# Designing a minibinder for phosphohistidine phosphatase SixA

The target is phosphohistidine phosphatase SixA from the Bacteroidota/Chlorobiota group.

Target sequence: MKTIVLLRHGKSDWDADYGPDHDRPLADRGKKGARKMGRFLSTAGIQPDHALSSSAVRARQTLAIAAEHGGWTGDATVSDALYGATPEAVVREVRGAPQDAETVIVVGHEPTFSQTVTHLIGGGRIQIKTATVAVINVDVSSWSDVAAGKGELTTLLSPGDLKPNRYRKLQDAMKDAREAAEKAAEIVTPAPKPAPEASGAASEDAATDRPAPEAPSEAASPT

Starting binder: SEAEEIALKALIKLAKSDSDSDIFDFPESEDEISESDIKKLLSNPFYRSIYSLLLNALKKLEKQ

Predicted structure:
């Protein structure tokens, strides 16, 4: 299972003093969106292991702000190929991610990211607002196997979906779920077991007196 | 599954704490929540996304 996080850059400042389009920076509202979505990713338990960014100033600013406020530090690659990219170019960049990475974040642009989601999930029509996060799970073991139609879109959220009271309730829900899972694991975790070689008789009479000492100690193999 | 049950309970608690009865009208007891209530909740794109996040986080804990 590999996870792709698509983050569209935050709202840009068309009135700023910039040269070419590539250099158009974030507006203050765009910086706020990037902060919110960075914190959201952390709260949601999504920590990118590797980051890819368009070389556009607004994309690099979005990534830097989101990573800072999300508290994640994965490796980052800035790529000109992600500026004005096709969906195929985005997939190609994702395929090049480090193989030990589990979660890659990509910061980029519209209309590319809507098209990339449609490409990865094999259909559908979506719109991606500025600073929107799309989370796509791909059931592959290697990044090089990521391909069209292999993705599942599990999350699509914008800053507007995460007003302060909703964000706080999300934090509480994640905390409650984690605590409940940890408590359930304690209850299910058995008391200290007998030594493995002694436990070869797993269900000695569970099968109504079945004599099945078939489980010699695979676990006894030393390595 | 247990992870699905835990995620759903957390989601319902989140939805009820809104107090904005604009979307959902849940019973006071979680044991009285019907499948029809759950289906309505998960038809909402926001709550469906939150459910997916909760479930994913819980599955990661199972791997640890």
């Amino acid at each position: 299972m590999k996870t792709i996080v698509l983050l569209r850059h935050g709202k840009s400042d068309w009135d700023a003093d910039y040269g070419p389009d590539h250099d158009r920076p974030l507006a203050d509202r765009g910086k706020k969106g990037a902060r919110k979505m960075g914190r959201f990713l952390s709260t949601a338990g999504i920590q990118p292991d590797h980051a890819l960014s368009s070389s556009a100033v607004r994309a690099r600013q979005t990534l830097a702000i989101a990573a800072e406020h999300g508290g994640w530090t994965g490796d980052a690659t800035v790529s000109d190929a992600l500026y004005g990219a096709t969906p195929e170019a985005v997939v190609r960049e994702v395929r090049g991610a480090p193989q030990d990475a589990e979660t890659v974040i990509v910061v980029g642009h519209e209309p590319t990211f809507s098209q990339t989601v449609t490409h990865l999930i094999g259909g559908g029509r979506i719109q991606i607002k500025t600073a929107t996060v799309a989370v796509i799970n791909v059931d592959v073991s290697s990044w090089s196997d990521v391909a069209a139609g292999k993705g599942e879109l599990t999350t699509l959220l914008s800053p507007g979906d995460l007003k302060p009271n909703r964000y706080r309730k999300l934090q509480d829900a994640m905390k409650d779920a984690r605590e409940a899972a940890e408590k359930a694991a304690e209850i299910v975790t058995p008391a200290p077991k007998p030594a493995p070689e002694a436990s070869g008789a797993a269900s000695e009479d569970a099968a109504t007196d079945r004599p099945a000492p078939e489980a010699p100690s695979e676990a006894a193999s030393p390595t | 599954s247990e992870a699905e049950e835990i995620a759903l309970k957390a989601l319902i608690k989140l939805a009820k704490s809104d107090s904005d009865s604009d979307i959902f009208d849940f019973p006071e007891s979680e044991d009285e929540i019907s499948e029809s209530d759950i289906k309505k909740l998960l038809s909402n794109p926001f709550y469906r996304s939150i459910y997916s996040l909760l479930l994913n986080a819980l599955k990661k804990l199972e791997k640890q």

All structures here are computer models, and every effect on binding is predicted from them rather than measured.

## The binder's periphery

Is the binder swap K59R predicted to be better, worse or a tie? A tie. Position 59 lies on helix 3, where neither lysine nor arginine makes lasting contact with the target. The swap keeps a positive charge and adds nothing to the interface, so the starting binder remains the parent sequence.

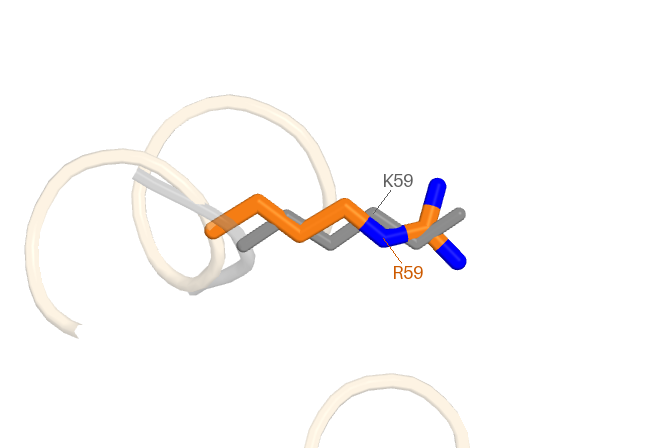
K59R is shown with the old side chain in gray and the new one in orange, and no target residue, which would be blue, is near enough to appear. Dashes in these pictures mark polar contacts in a single prediction; the text follows the consensus of the predictions, so the two can differ.

Does E35P raise, lower or preserve predicted binding? It preserves it. Neither glutamate nor proline at this helix 2 position engages the target steadily. Proline restricts the backbone, and the binder does settle into a shifted pose, but without benefit. The swap is not kept.

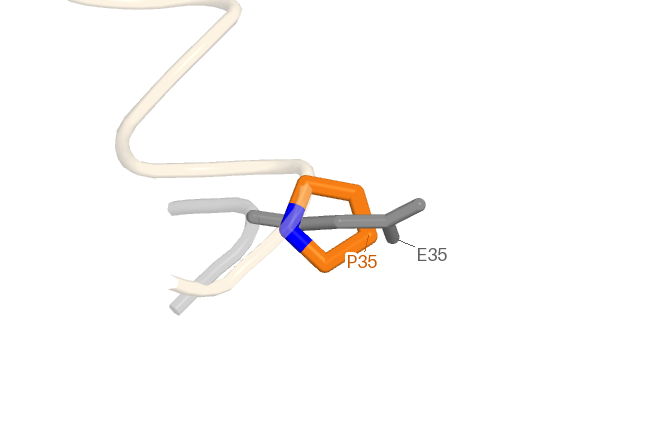
E35P is shown with no target residue close enough to draw.

Does modelled binding survive E62L intact? Yes, intact, though no stronger. On helix 3, glutamate has no regular partner, whereas leucine rests against target A181. The pose shifts and binder L61 also reaches A181, but binder L54 leaves target A173 and binder K60 loses its hydrogen bond to the backbone of target G45. These gains and losses may cancel, and the parent sequence stays.

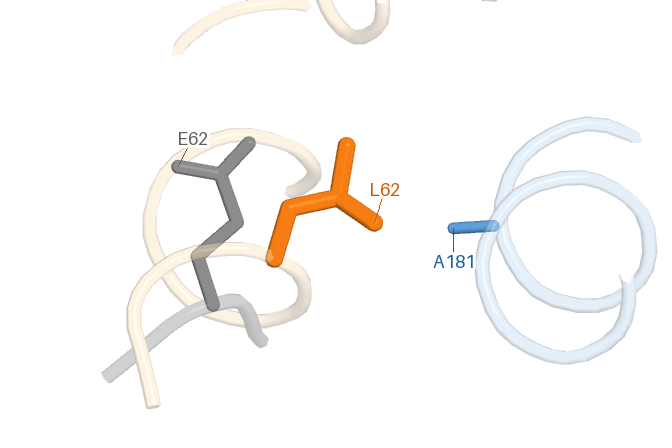
E62L is shown beside target A181, with the old binder overlaid on the new pose.

## Helix 3 along the target's strand and helix

Does S52N confer improved recognition of the target in the model? Yes, predicted recognition improves. Serine and asparagine at this helix 3 position both touch target T154 and hydrogen-bond to its backbone. The longer amide may meet the strand with better geometry, but the contacts themselves do not explain the gain. S52N joins the parent sequence.

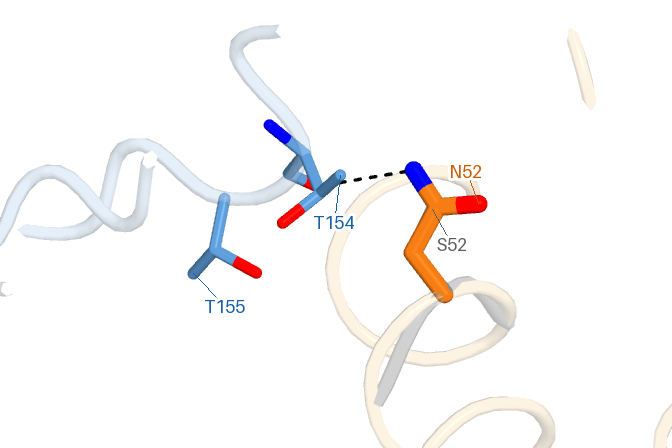
S52N is shown with target T154 and T155.

How does the L58Q candidate compare in predicted binding: better, worse or tied? Tied. Leucine on helix 3 leans on target A177, and glutamine keeps that contact while adding a hydrogen bond to the same residue's backbone. The bond may only repay the cost of taking a polar amide out of water. The swap is not carried forward.

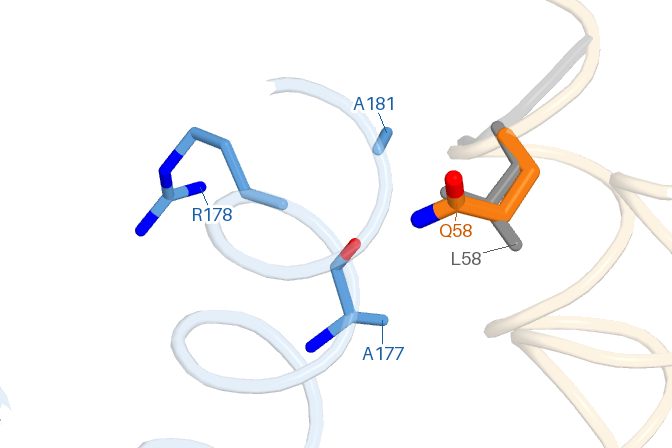
L58Q is shown with target A177, R178 and A181, with the old binder overlaid on the new pose.

Is D18W/S49L expected to raise, lower or preserve binding? To lower it sharply. In the parent sequence, loop residue D18 forms a salt bridge with target R166, while S49 on helix 3 nestles against target T155 and L157 and hydrogen-bonds to the backbone of L156. The candidate cannot be placed reliably on the target, so its contacts are unknown. Tryptophan removes the charge, and leucine replaces a small hydroxyl-bearing side chain with nonpolar bulk. Either could be responsible, and both are dropped.

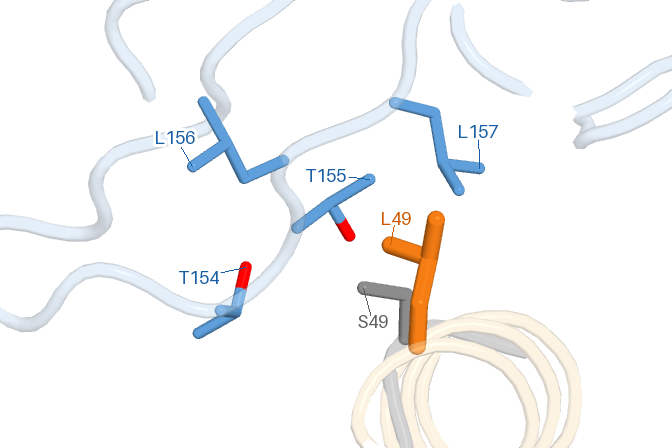
S49L is shown with target T154, T155, L156 and L157, with the candidate overlaid on the parent's pose.

Does predicted binding come through S49N intact? No, it weakens. Asparagine retains serine's contacts with target T155 and L157 and the hydrogen bond to the L156 backbone, and now also presses against L156. Elsewhere, binder L14 loses touch with target A173. A larger residue against the strand may nudge the binder out of its best seating. S49 stays.

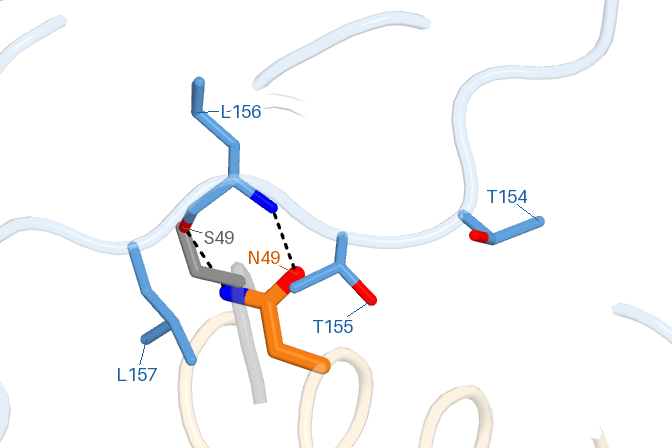
S49N is shown against target T154, T155, L156 and L157.

Does I6R/S49T improve computed recognition of the target? No, it worsens greatly. In the parent sequence, I6 on helix 1 covers target A177, A180 and A181, and S49 holds the strand. No dependable bound arrangement emerges for the candidate. Arginine would bring a charge onto a nonpolar alanine patch, and threonine's extra methyl group could crowd the strand, but the two effects cannot be separated. Neither swap is kept.

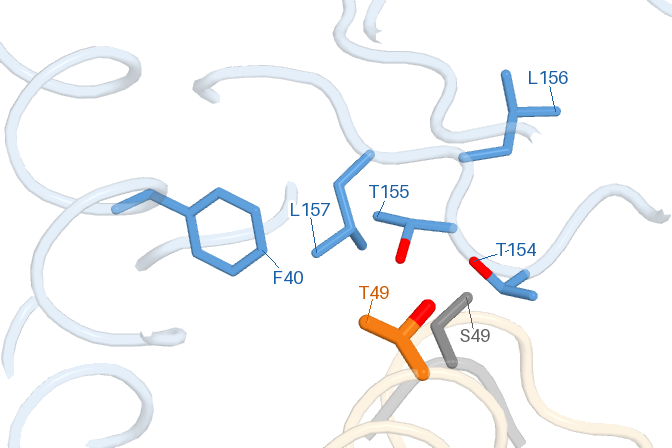
S49T is shown with target F40, T154, T155, L156 and L157.

## The binder's loops and helix 1

Is the D20E/I33A candidate predicted to be better, worse or a tie? Better. Both positions lie in loops, and neither holds a steady target contact before or after, so the contacts leave the gain unexplained. Glutamate extends a negative charge near target K163 and R166, which might help, but neither swap can be credited alone. Both enter the parent sequence.

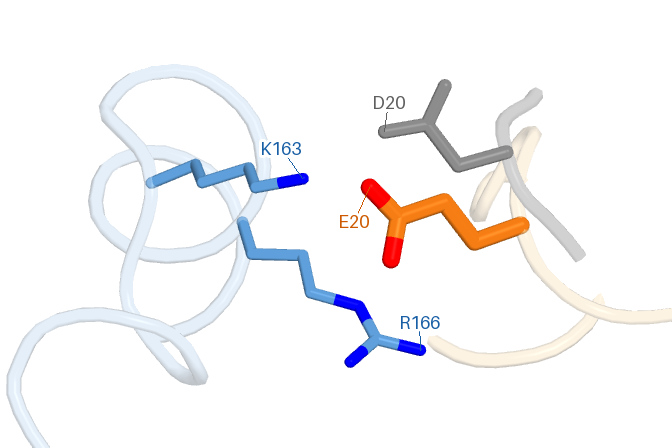
D20E is shown with target K163 and R166.

Does L14F raise, lower or preserve modelled binding? It raises it. Leucine on helix 1 touches target K169 and A173. Phenylalanine keeps both and also reaches target L170, although binder L53 loses contact with target A44. The broad ring probably covers more of the nonpolar surface on this helix, including the lysine's hydrocarbon stem. L14F is carried forward.

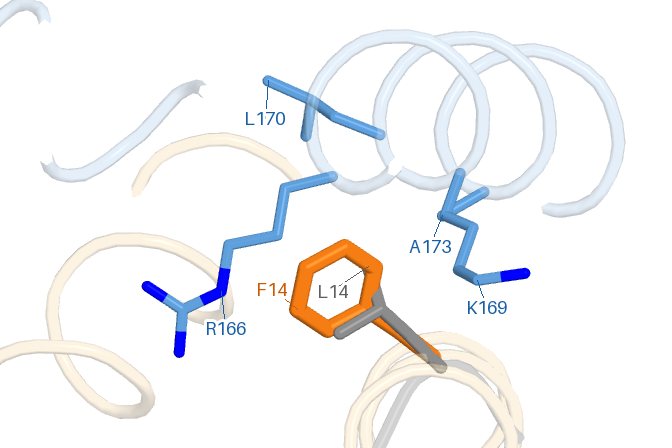
L14F is shown among target R166, K169, L170 and A173.

## The tip of helix 3 and the target's alanine-rich face

Does predicted binding survive L58V/L61V intact? Yes, and it improves. On helix 3, L58 meets target A177 and L61 meets target R178. The valines keep those partners and both add target A181, with V61 also reaching target E182. Binder A57 now contacts target R178, while binder I6 gives up A181. Shorter side chains plausibly let the two helices sit closer. Both swaps join the parent sequence.

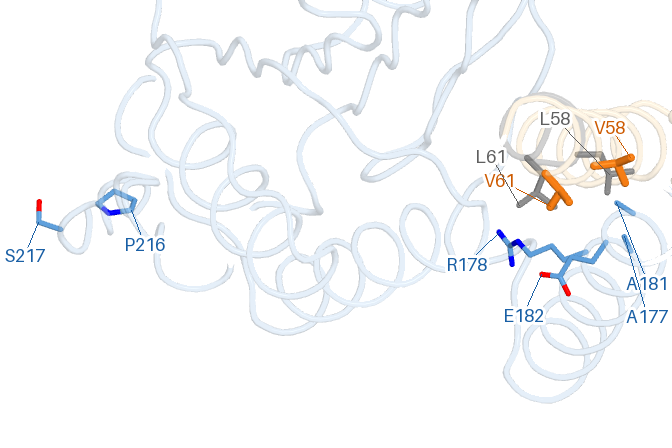
L58V/L61V is shown with nearby target residues, including A177, R178, A181 and E182.

On this parent sequence, does E62L confer improved recognition? No, predicted recognition is essentially unaffected. Glutamate still has no steady partner, whereas leucine lies against target A181 and A185, and binder L53 regains target A44. Added contact at this edge of the interface seems to be worth little, and E62 stays.

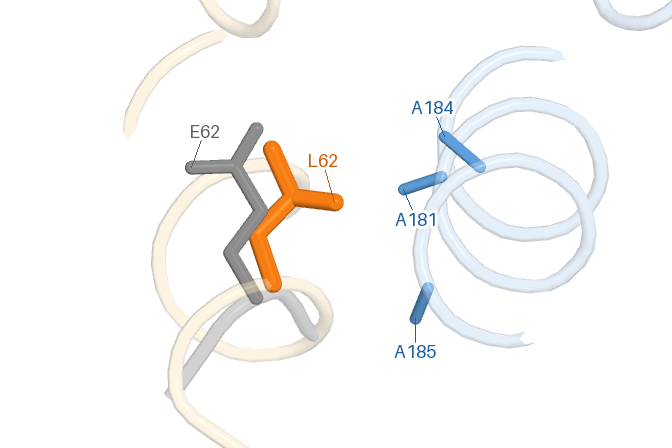
E62L is shown with target A181, A184 and A185, with the old binder overlaid on the new pose.

Is S17A/E62L better, worse or a tie in computed binding? A tie. Alanine on helix 1 still touches target K169, but the backbone hydrogen bond between S17 and K169 is gone. Binder L62 again adds contact with target A181 and A185, and binder A10 picks up target A177. The hydrogen bond may be dispensable, or the new contacts may offset its loss. The parent sequence is unchanged.

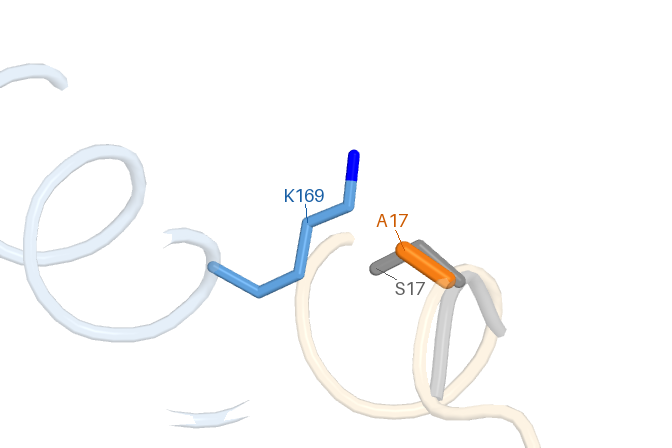
S17A is shown beside target K169.

Does V58A/E62L raise, lower or preserve predicted binding? It preserves it. Where V58 sits against target A177 and A181, alanine only grazes A181. Binder L62, unlike glutamate, contacts target A181, A184 and A185. Binder E2, I6 and L53 also gain target A184, A181 and A44, respectively. These additions may compensate for the smaller residue at 58, but neither swap is kept.

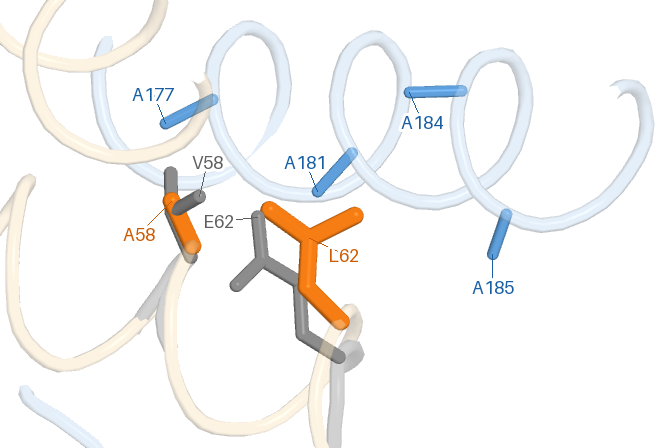
V58A/E62L is shown with target A177, A181, A184 and A185.

Does modelled binding survive V58L intact? No, it weakens. Leucine touches target A177 and A181 just as valine does, but binder I6 loses target A177 and binder A57 loses target R178. The longer side chain may prop the helices apart. This reversal isolates position 58 and shows that the predictions prefer valine to leucine there, at least alongside V61. V58 stays.

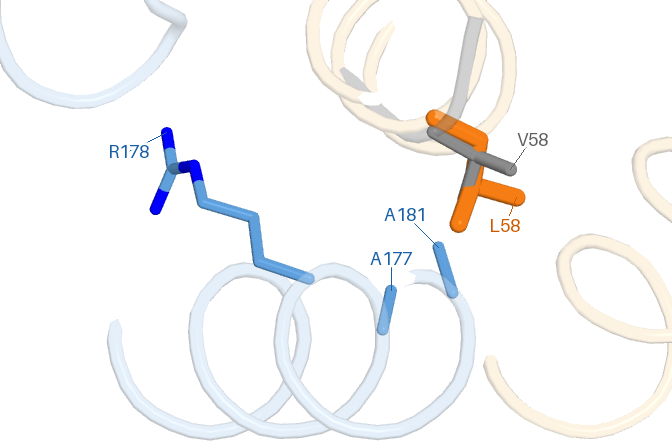
V58L is shown with target A177, R178 and A181.

## The whole interface

The best design carries L14F/D20E/I33A/S52N/L58V/L61V. It is predicted to bind far better than the starting binder, and its interface is modelled with confidence.

Final binder: SEAEEIALKALIKFAKSDSESDIFDFPESEDEASESDIKKLLSNPFYRSIYNLLLNAVKKVEKQ

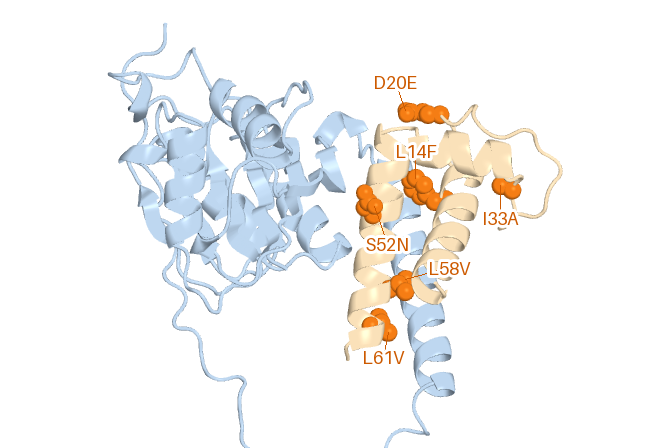
The final complex is shown with the target in pale blue, the binder in pale orange and the side chains that differ from the start as orange spheres.

Along the target's T154 to L157 strand, the predictions favor polar binder residues that hydrogen-bond to the backbone: a small serine at 49 and asparagine at 52. Beside them, the binder's nonpolar F46, I50, L53 and L54 cover target residues including L157, L170, F40 and M174, and binder K60 bonds to the backbone of target G45, though no candidate tests these positions.

Along the target's helical surface, the predictions favor nonpolar side chains sized to their site: an aromatic ring at binder position 14 against target K169, L170 and A173, and compact valines at 58 and 61 around target A181, with binder I6 retained nearby. The final model also pairs opposite charges, binder K13 with target D176, and binder D18 and E20 with target R166.

The predictions argue against enlarging binder S49, since every candidate that does so fares worse, although only S49N tests this alone. They also disfavor leucine at 58 alongside V61. Putting a charge at 6 or removing the one at 18 is suspect but not separately tested, and extra nonpolar contact at 62 brings no predicted gain.